Side-chain replacements in a nanobody against a YCII-related domain-containing protein

The site on this YCII-related domain-containing protein posed a mixed chemical problem. Along a helix and the loop that follows it, flexible, greasy methionines lay close to acidic side chains and exposed backbone. A binder had to cover nonpolar surface without stripping water from polar groups and leaving them unpartnered.

Target sequence: MTKFIVIYYMPAAVVAQMQSMTPEQMQAGMEPWMKWAEECGDGLVDMGTPLSNGQNVSASGSTPSKREVTGFSILQAEDMAAAQAMLTGHPHFGYGEGCEIEVHESMPMSM

Starting nanobody (VHH) sequence: DVQLQASGGGSVQAGGSLRLSCVASQNISGINVMGWYRQVPGSQRERVALIVNTFIMYAGSVEGRFTISRDNAKNSIYLQMNNLKPEDSAVYYCRAKKGQVYWGQGTQVTVSS

Co-folded model of the target and the binder:
Amino acid sequence: MTKFIVIYYMPAAVVAQMQSMTPEQMQAGMEPWMKWAEECGDGLVDMGTPLSNGQNVSASGSTPSKREVTGFSILQAEDMAAAQAMLTGHPHFGYGEGCEIEVHESMPMSM
Amino acid sequence: DVQLQASGGGSVQAGGSLRLSCVASQNISGINVMGWYRQVPGSQRERVALIVNTFIMYAGSVEGRFTISRDNAKNSIYLQMNNLKPEDSAVYYCRAKKGQVYWGQGTQVTVSS
Repeated sequence: MTKFIVIYYMPAAVVAQMQSMTPEQMQAGMEPWMKWAEECGDGLVDMGTPLSNGQNVSASGSTPSKREVTGFSILQAEDMAAAQAMLTGHPHFGYGEGCEIEVHESMPMSM
Repeated sequence: DVQLQASGGGSVQAGGSLRLSCVASQNISGINVMGWYRQVPGSQRERVALIVNTFIMYAGSVEGRFTISRDNAKNSIYLQMNNLKPEDSAVYYCRAKKGQVYWGQGTQVTVSS
């Protein structure tokens, strides 16, 4: 089993739209995530959290990040194809145009 | 195999409280997804609450009234049910997935109006 870092991207316009949602609308949006988590089972290592206030940090200082990262999750699967299959039909795609997922294979470190 | 033992069900009046417990036969610290489900006769089991590591999710019908918790030292998960309503009457099951899915034997909750 290999771990995969899942990064959620959401355009600022979609983020603003979600920030105006009522508690009832937010609760209704949780059900597809619960279904996804149930389907993943032990393959879902970490549900993750929403992310905000991203910073681009370099040797010369920090600036607000222009990357539209809004969350993360961690999966485990046999390979990348299996990890991608777990993301098929993911609730994140339903929030609006430009909502995307990037998934990266975690490489074991031999020391 | 994981064995799950649920307890704490019973009969209460509407507005009352119950605390369900589910004890696992194995160390649960390595089980990522655990939860509580309920079933009324003639219906499918429905999700009530899930724990995904430290993340907790509830069905909308119980949000604000029920609290799921996990105690790895006691190999247990709990469901604190407050402000119970007649529609909460069901058999409650705990569930864990460790390779396979394992279900507890359910505990009956009956809420009188």

All structures and binding outcomes here were computational predictions, and none was measured. Residues are numbered sequentially along each chain, not by an antibody scheme. Each mutant was made from the incumbent, the best design up to that point, and compared with it.

The first mutant had aspartate in place of Lys97 in the binder's CDR3. The starting design could not be placed reliably on the target, so the lysine had no assignable contacts. The replacement brought a large predicted gain, and the mutant became the incumbent. Asp97 rested against target Gly41 in a now well-defined complex. A short polar side chain probably fitted beside this loop more easily than a long cationic one.

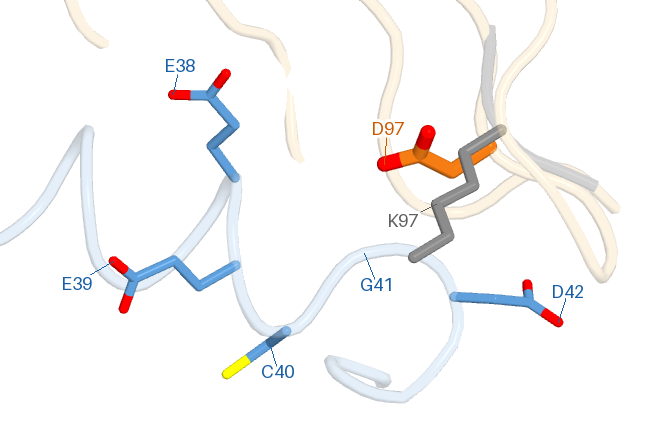
Aspartate (orange) in place of binder Lys97 (gray), with target residues Glu38 through Asp42 in blue. These views use one predicted model apiece and draw its polar contacts as dashes; some don't hold up in repeat predictions, and the text doesn't count them.

In CDR2, valine was put in place of Met57, which had touched target Met30, Trp33, Met34 and Met47. The mutant ranked far worse. No dependable binding arrangement remained, suggesting that a short, branched side chain could not reach across this hydrophobic cluster.

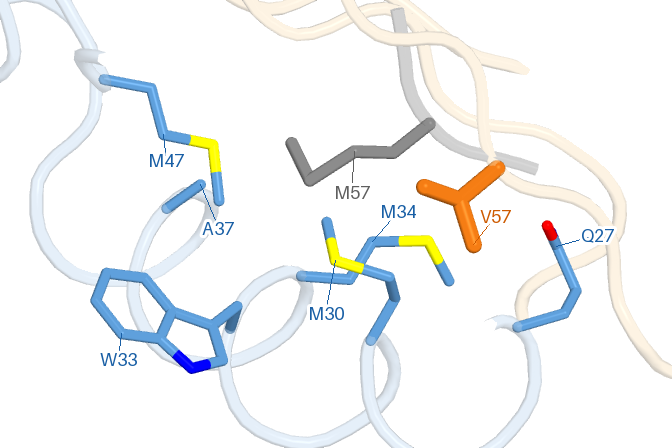
Valine in place of binder Met57, with target Met30, Trp33, Met34 and Met47.

Phe55, also in CDR2, lay against target Met30 and Met47. Tyrosine in place of Phe55 was predicted to be deleterious. The ring kept both neighbors, but binder Asn32 lost its packing and its hydrogen bond with target Leu44. The added hydroxyl may have suited the nonpolar surroundings poorly and shifted the binder.

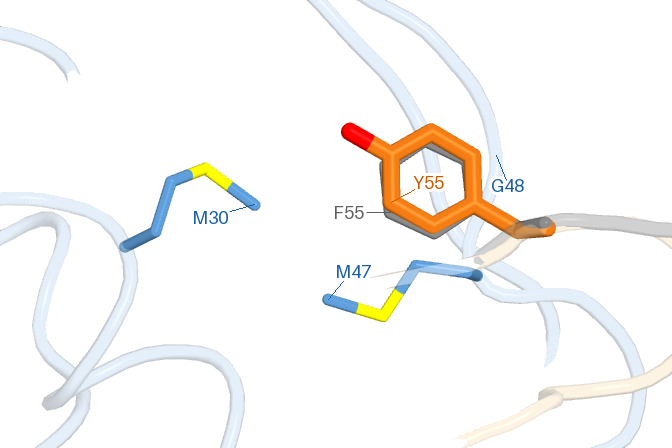
Tyrosine in place of binder Phe55, with target Met30, Met47 and Gly48.

The next mutant carried methionine in place of Val52, a CDR2 residue seated on target Leu44 and Met47. The predicted effect was strongly negative, and the binder no longer had a credible position on the target. Both side chains are hydrophobic, so the likely difficulty was extra length in a space that valine already filled.

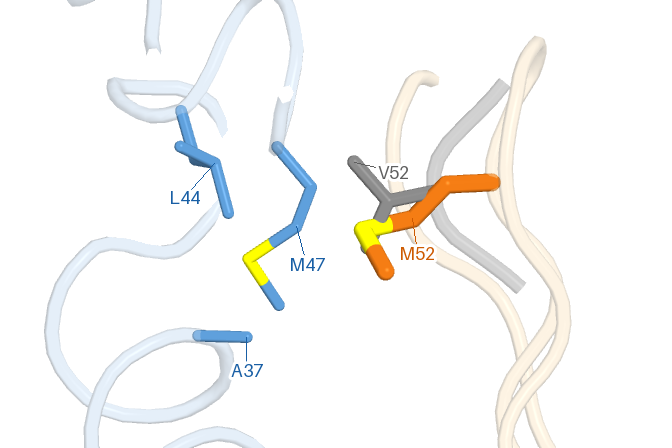
Methionine in place of binder Val52, with target Ala37, Leu44 and Met47.

Leucine in place of Met57 altered the CDR2 contact with target Met30, Trp33, Met34 and Met47. This mutant ranked worse. Leucine reached only Met34 and Met47, and binder Asn32 again lost its hold on target Leu44. Leucine apparently filled the space better than valine had, but neither matched the reach of methionine's flexible, unbranched chain.

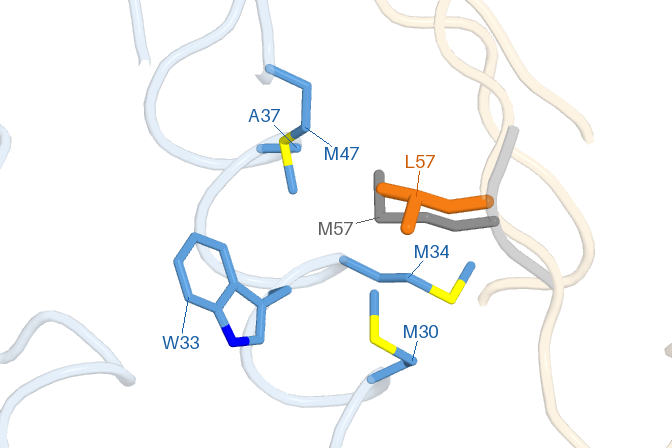
Leucine in place of binder Met57, with target Met30, Trp33, Met34 and Met47.

In CDR3, tyrosine was tried in place of Asp97, which sat against target Gly41. A large predicted loss followed. Tyrosine touched both Gly41 and Asp42 of the target, so the contacts alone did not explain the result. The ring may have been too bulky for such a close approach to the loop.

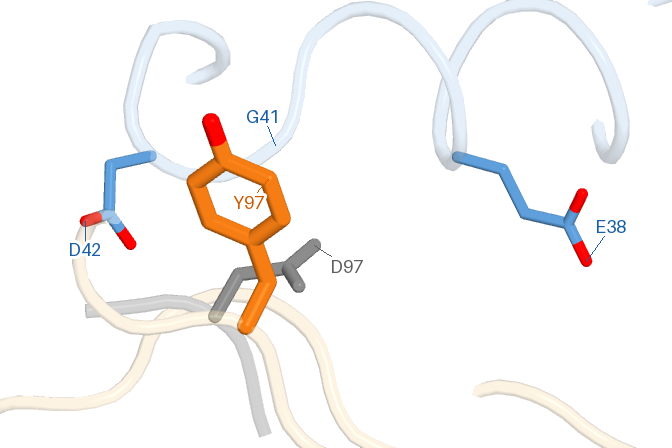
Tyrosine in place of binder Asp97, with target Glu38, Gly41 and Asp42.

Arginine in place of Asp97 changed the same contact with target Gly41. The mutant ranked far worse and, like the starting design, gave no trustworthy complex. Despite the acidic target residues nearby, a long positive side chain seemed unwelcome here, perhaps through its size or its closeness to binder Arg95 and Lys98.

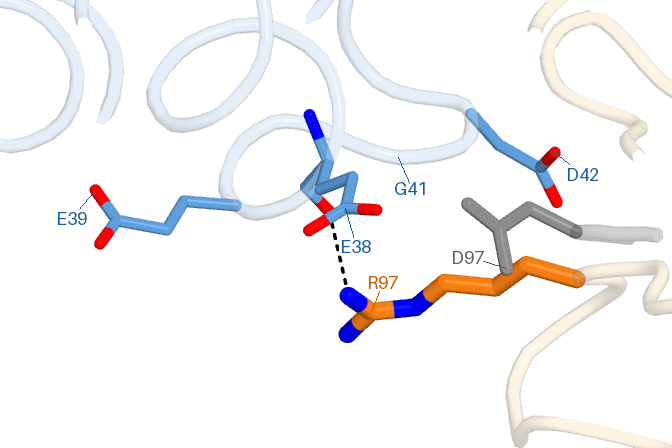
Arginine in place of binder Asp97, with target Glu38, Glu39, Gly41 and Asp42.

Leu50 in CDR2 leaned on Met34 of the target helix. Glycine in place of Leu50 was predicted to be strongly deleterious, and the binder's placement became uncertain. Removing the side chain probably left a hydrophobic gap and may also have loosened the base of CDR2.

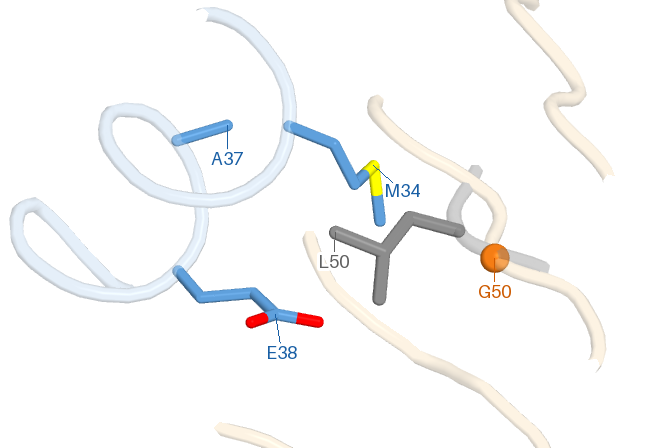
Glycine in place of binder Leu50, with target Met34, Ala37 and Glu38.

Another mutant had threonine in place of Gly99, a CDR3 residue that only grazed target Asp42. It ranked worse. Threonine made no consistent contact with the target, and binder Asn32 lost both its interactions with target Leu44. The loop may have relied on glycine's small size or backbone freedom.

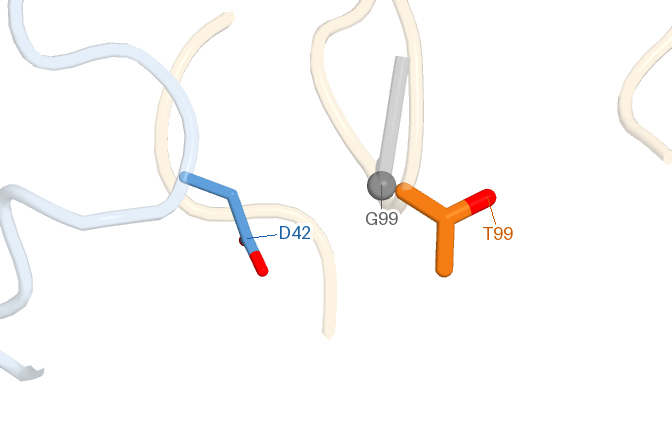
Threonine in place of binder Gly99, with target Asp42.

Asparagine in place of Asp97 removed a CDR3 charge beside target Gly41 while keeping nearly the same shape. The replacement was predicted to be neutral, and the incumbent kept aspartate. Asparagine still met Gly41, although the salt bridge from binder Arg95 to target Glu38 disappeared. Compact size and polarity therefore seemed more important at this position than negative charge.

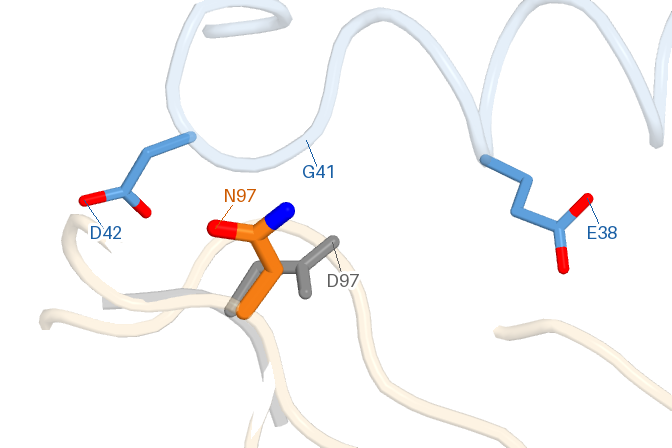
Asparagine in place of binder Asp97, with target Glu38, Gly41 and Asp42.

The neighboring CDR3 residue, Lys98, made only glancing contact with target Asp42. With arginine in place of Lys98, the mutant ranked about the same and was not carried forward. Arginine's contact with Asp42 was equally marginal, as might be expected for an exchange of like charges at the edge of an interface.

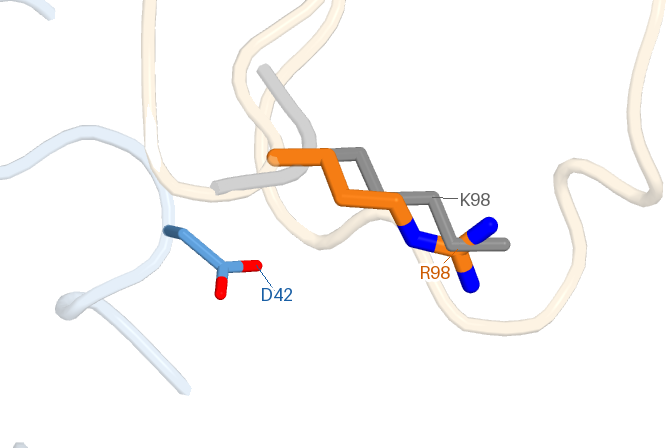
Arginine in place of binder Lys98, with target Asp42.

Alanine in place of Gly99 added a methyl group where CDR3 brushed target Asp42. The predicted effect was negative. Alanine's backbone formed a hydrogen bond to Asp42, so the contacts did not account for the loss. As with threonine, a side chain may have strained the loop.

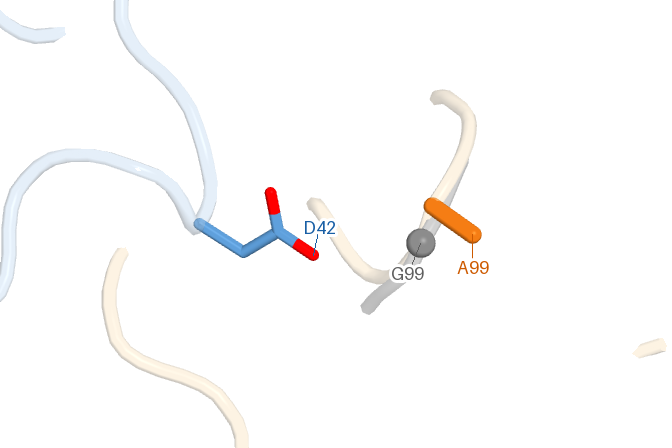
Alanine in place of binder Gly99, with target Asp42.

Methionine was then put in place of Arg95, a CDR3 residue that lay along target Glu38 and formed a salt bridge with it. The result was a large predicted loss, with no reliable complex. Losing the charge pair probably contributed, but the Asn97 mutant had lost that bridge without penalty. Arginine's packing or its wider electrostatic influence may therefore have mattered too.

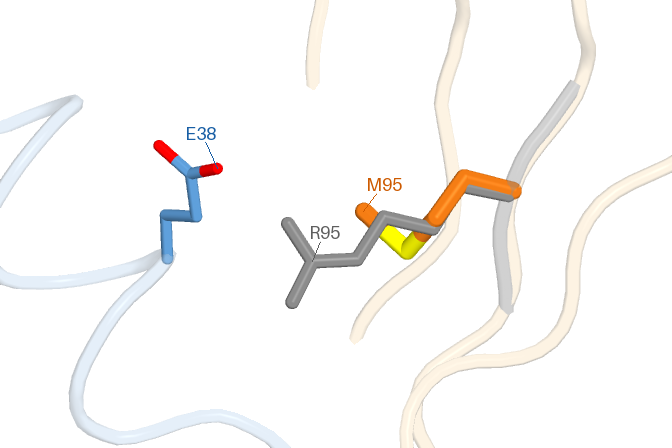
Methionine in place of binder Arg95, laid onto the earlier design's pose, with target Glu38.

In CDR1, isoleucine was tried in place of Val33, which touched target Gly41. The mutant ranked better and became the incumbent, retaining Asp97. Ile33 kept the Gly41 contact and also reached target Ala37, so its extra carbon probably filled a small space beside the helix. The gain came even though binder Asn32 lost its hydrogen bond to the backbone of target Leu44.

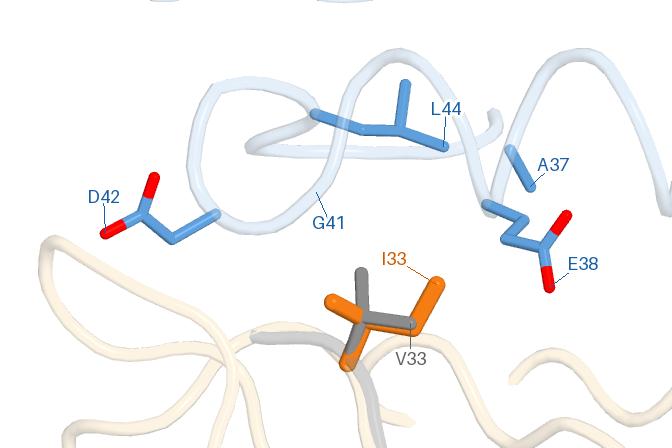
Isoleucine in place of binder Val33, with target Ala37, Gly41 and Leu44.

Asn53 in CDR2 was hydrogen-bonded to the backbone of target Val45. Lysine in place of Asn53 was predicted to be beneficial, and it joined Ile33 and Asp97 in the incumbent. The hydrogen bond gave way to a salt bridge with target Asp46. Lysine's length and charge likely let it use a carboxylate that asparagine had not engaged.

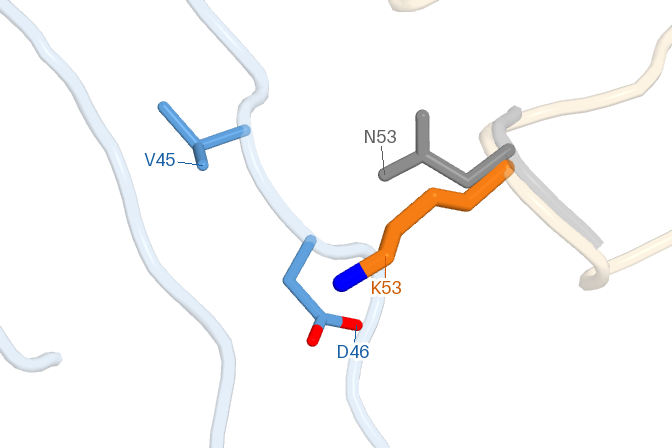
Lysine in place of binder Asn53, with target Val45 and Asp46.

In this incumbent, Asn32 of CDR1 touched target Leu44 and made hydrogen bonds to the backbone of both Asp42 and Leu44. Arginine in place of Asn32 gave a predicted loss. Arginine kept the bond to the Asp42 backbone and added a salt bridge with that residue, packing with target Val45 and a hydrogen bond to target Gln76. However, it left Leu44, binder Arg95 parted from target Glu38, and binder Gly99 lost a backbone hydrogen bond to Asp42. Accommodating the long side chain apparently disturbed more than its new contacts repaid.

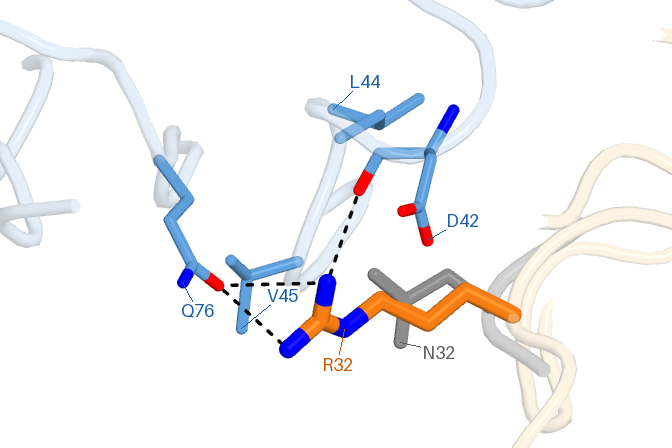
Arginine in place of binder Asn32, with target Asp42, Leu44, Val45 and Gln76.

Leucine was put in place of Gly99 in CDR3, whose backbone by now formed a hydrogen bond to target Asp42. The mutant ranked worse. Leucine lost that bond and only skimmed Asp42. Together with threonine and alanine, it suggested that this turn preferred to have no side chain.

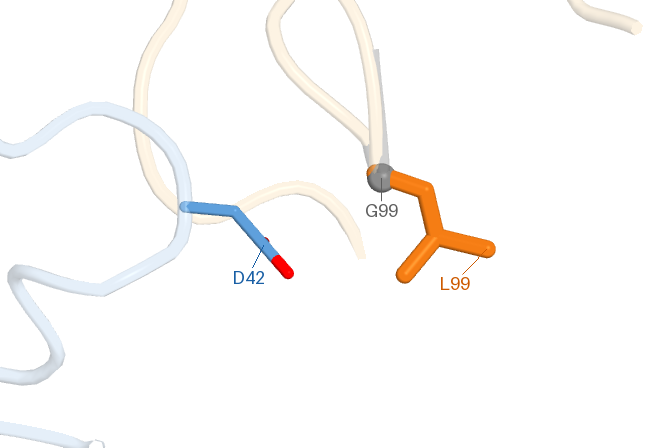
Leucine in place of binder Gly99, with target Asp42.

Glutamine in place of Phe55 exchanged the CDR2 ring, now resting on target Met47, for an amide. The predicted effect was strongly negative. Glutamine still touched Met47 and gained a hydrogen bond to the backbone of target Gly48, while binder Asn32 stopped packing against target Leu44. The polar bond was probably poor compensation for the lost hydrophobic surface, consistent with the smaller penalty for tyrosine.

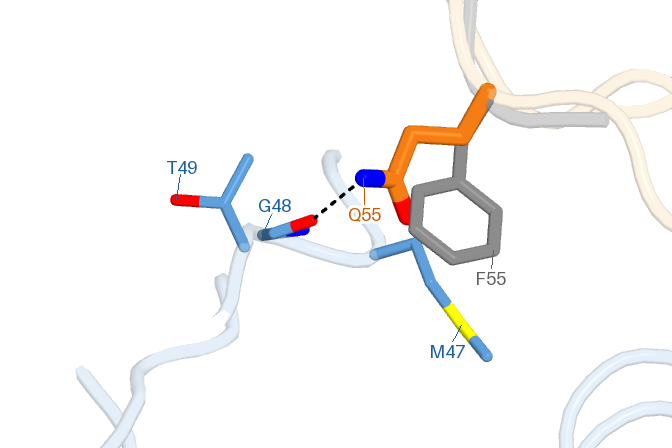
Glutamine in place of binder Phe55, with target Met47, Gly48 and Thr49.

Leucine in place of Ile33 moved the branch point of the CDR1 side chain that covered target Ala37 and Gly41. The ranking was essentially unchanged, and isoleucine stayed. Leucine kept both contacts. Binder Arg95 traded its packing on target Glu38 for a hydrogen bond to that residue's backbone, and binder Val52 lost touch with target Met47. Either isomer seemed able to fill the space.

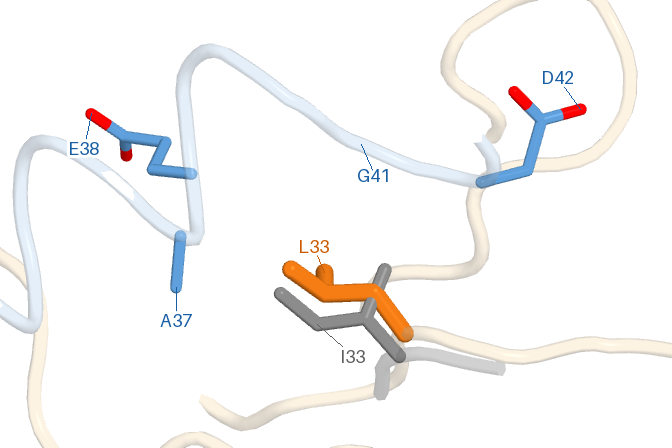
Leucine in place of binder Ile33, with target Ala37, Glu38, Gly41 and Asp42.

The best design overall carried isoleucine in place of Val33, lysine in place of Asn53 and aspartate in place of Lys97. It ranked far better than the start, and its interface was predicted with confidence.

Final sequence: DVQLQASGGGSVQAGGSLRLSCVASQNISGINIMGWYRQVPGSQRERVALIVKTFIMYAGSVEGRFTISRDNAKNSIYLQMNNLKPEDSAVYYCRADKGQVYWGQGTQVTVSS

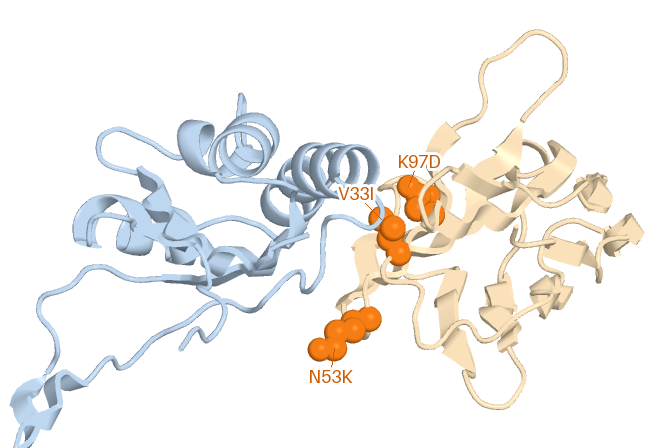
The final complex, with the target in pale blue, the binder in pale orange and binder Ile33, Lys53 and Asp97 as orange spheres.

Taken together, the predictions favored a closely fitted hydrophobic center supplied by CDR2. Binder Met57 spanned target Met30, Trp33, Met34 and Met47, supported by binder Leu50 on Met34, a compact Val52 on target Leu44 and Met47, and a nonpolar Phe55 ring on Met47. In CDR1, isoleucine or leucine at position 33 covered target Ala37 and Gly41.

Around that center, they favored positive charges where a target carboxylate was in reach, with binder Lys53 facing Asp46 and binder Arg95 facing Glu38. Framework Arg47 also paired with target Glu31 and Glu38, and framework Tyr37 bonded to Glu38, though neither was varied. Beside the target loop, small binder residues did best: asparagine at 32 to bond with the backbone, aspartate or asparagine at 97, and glycine at 99. Position 98 accepted lysine or arginine.

The binder changes that the predictions disfavored were long or bulky residues at 97, arginine at 32, side chains at 99, branched substitutes for Met57, extra length at 52, added polarity at 55, and loss of Leu50 or Arg95. A new hydrogen bond or salt bridge was not enough on its own, since several mutants gained one and still ranked worse.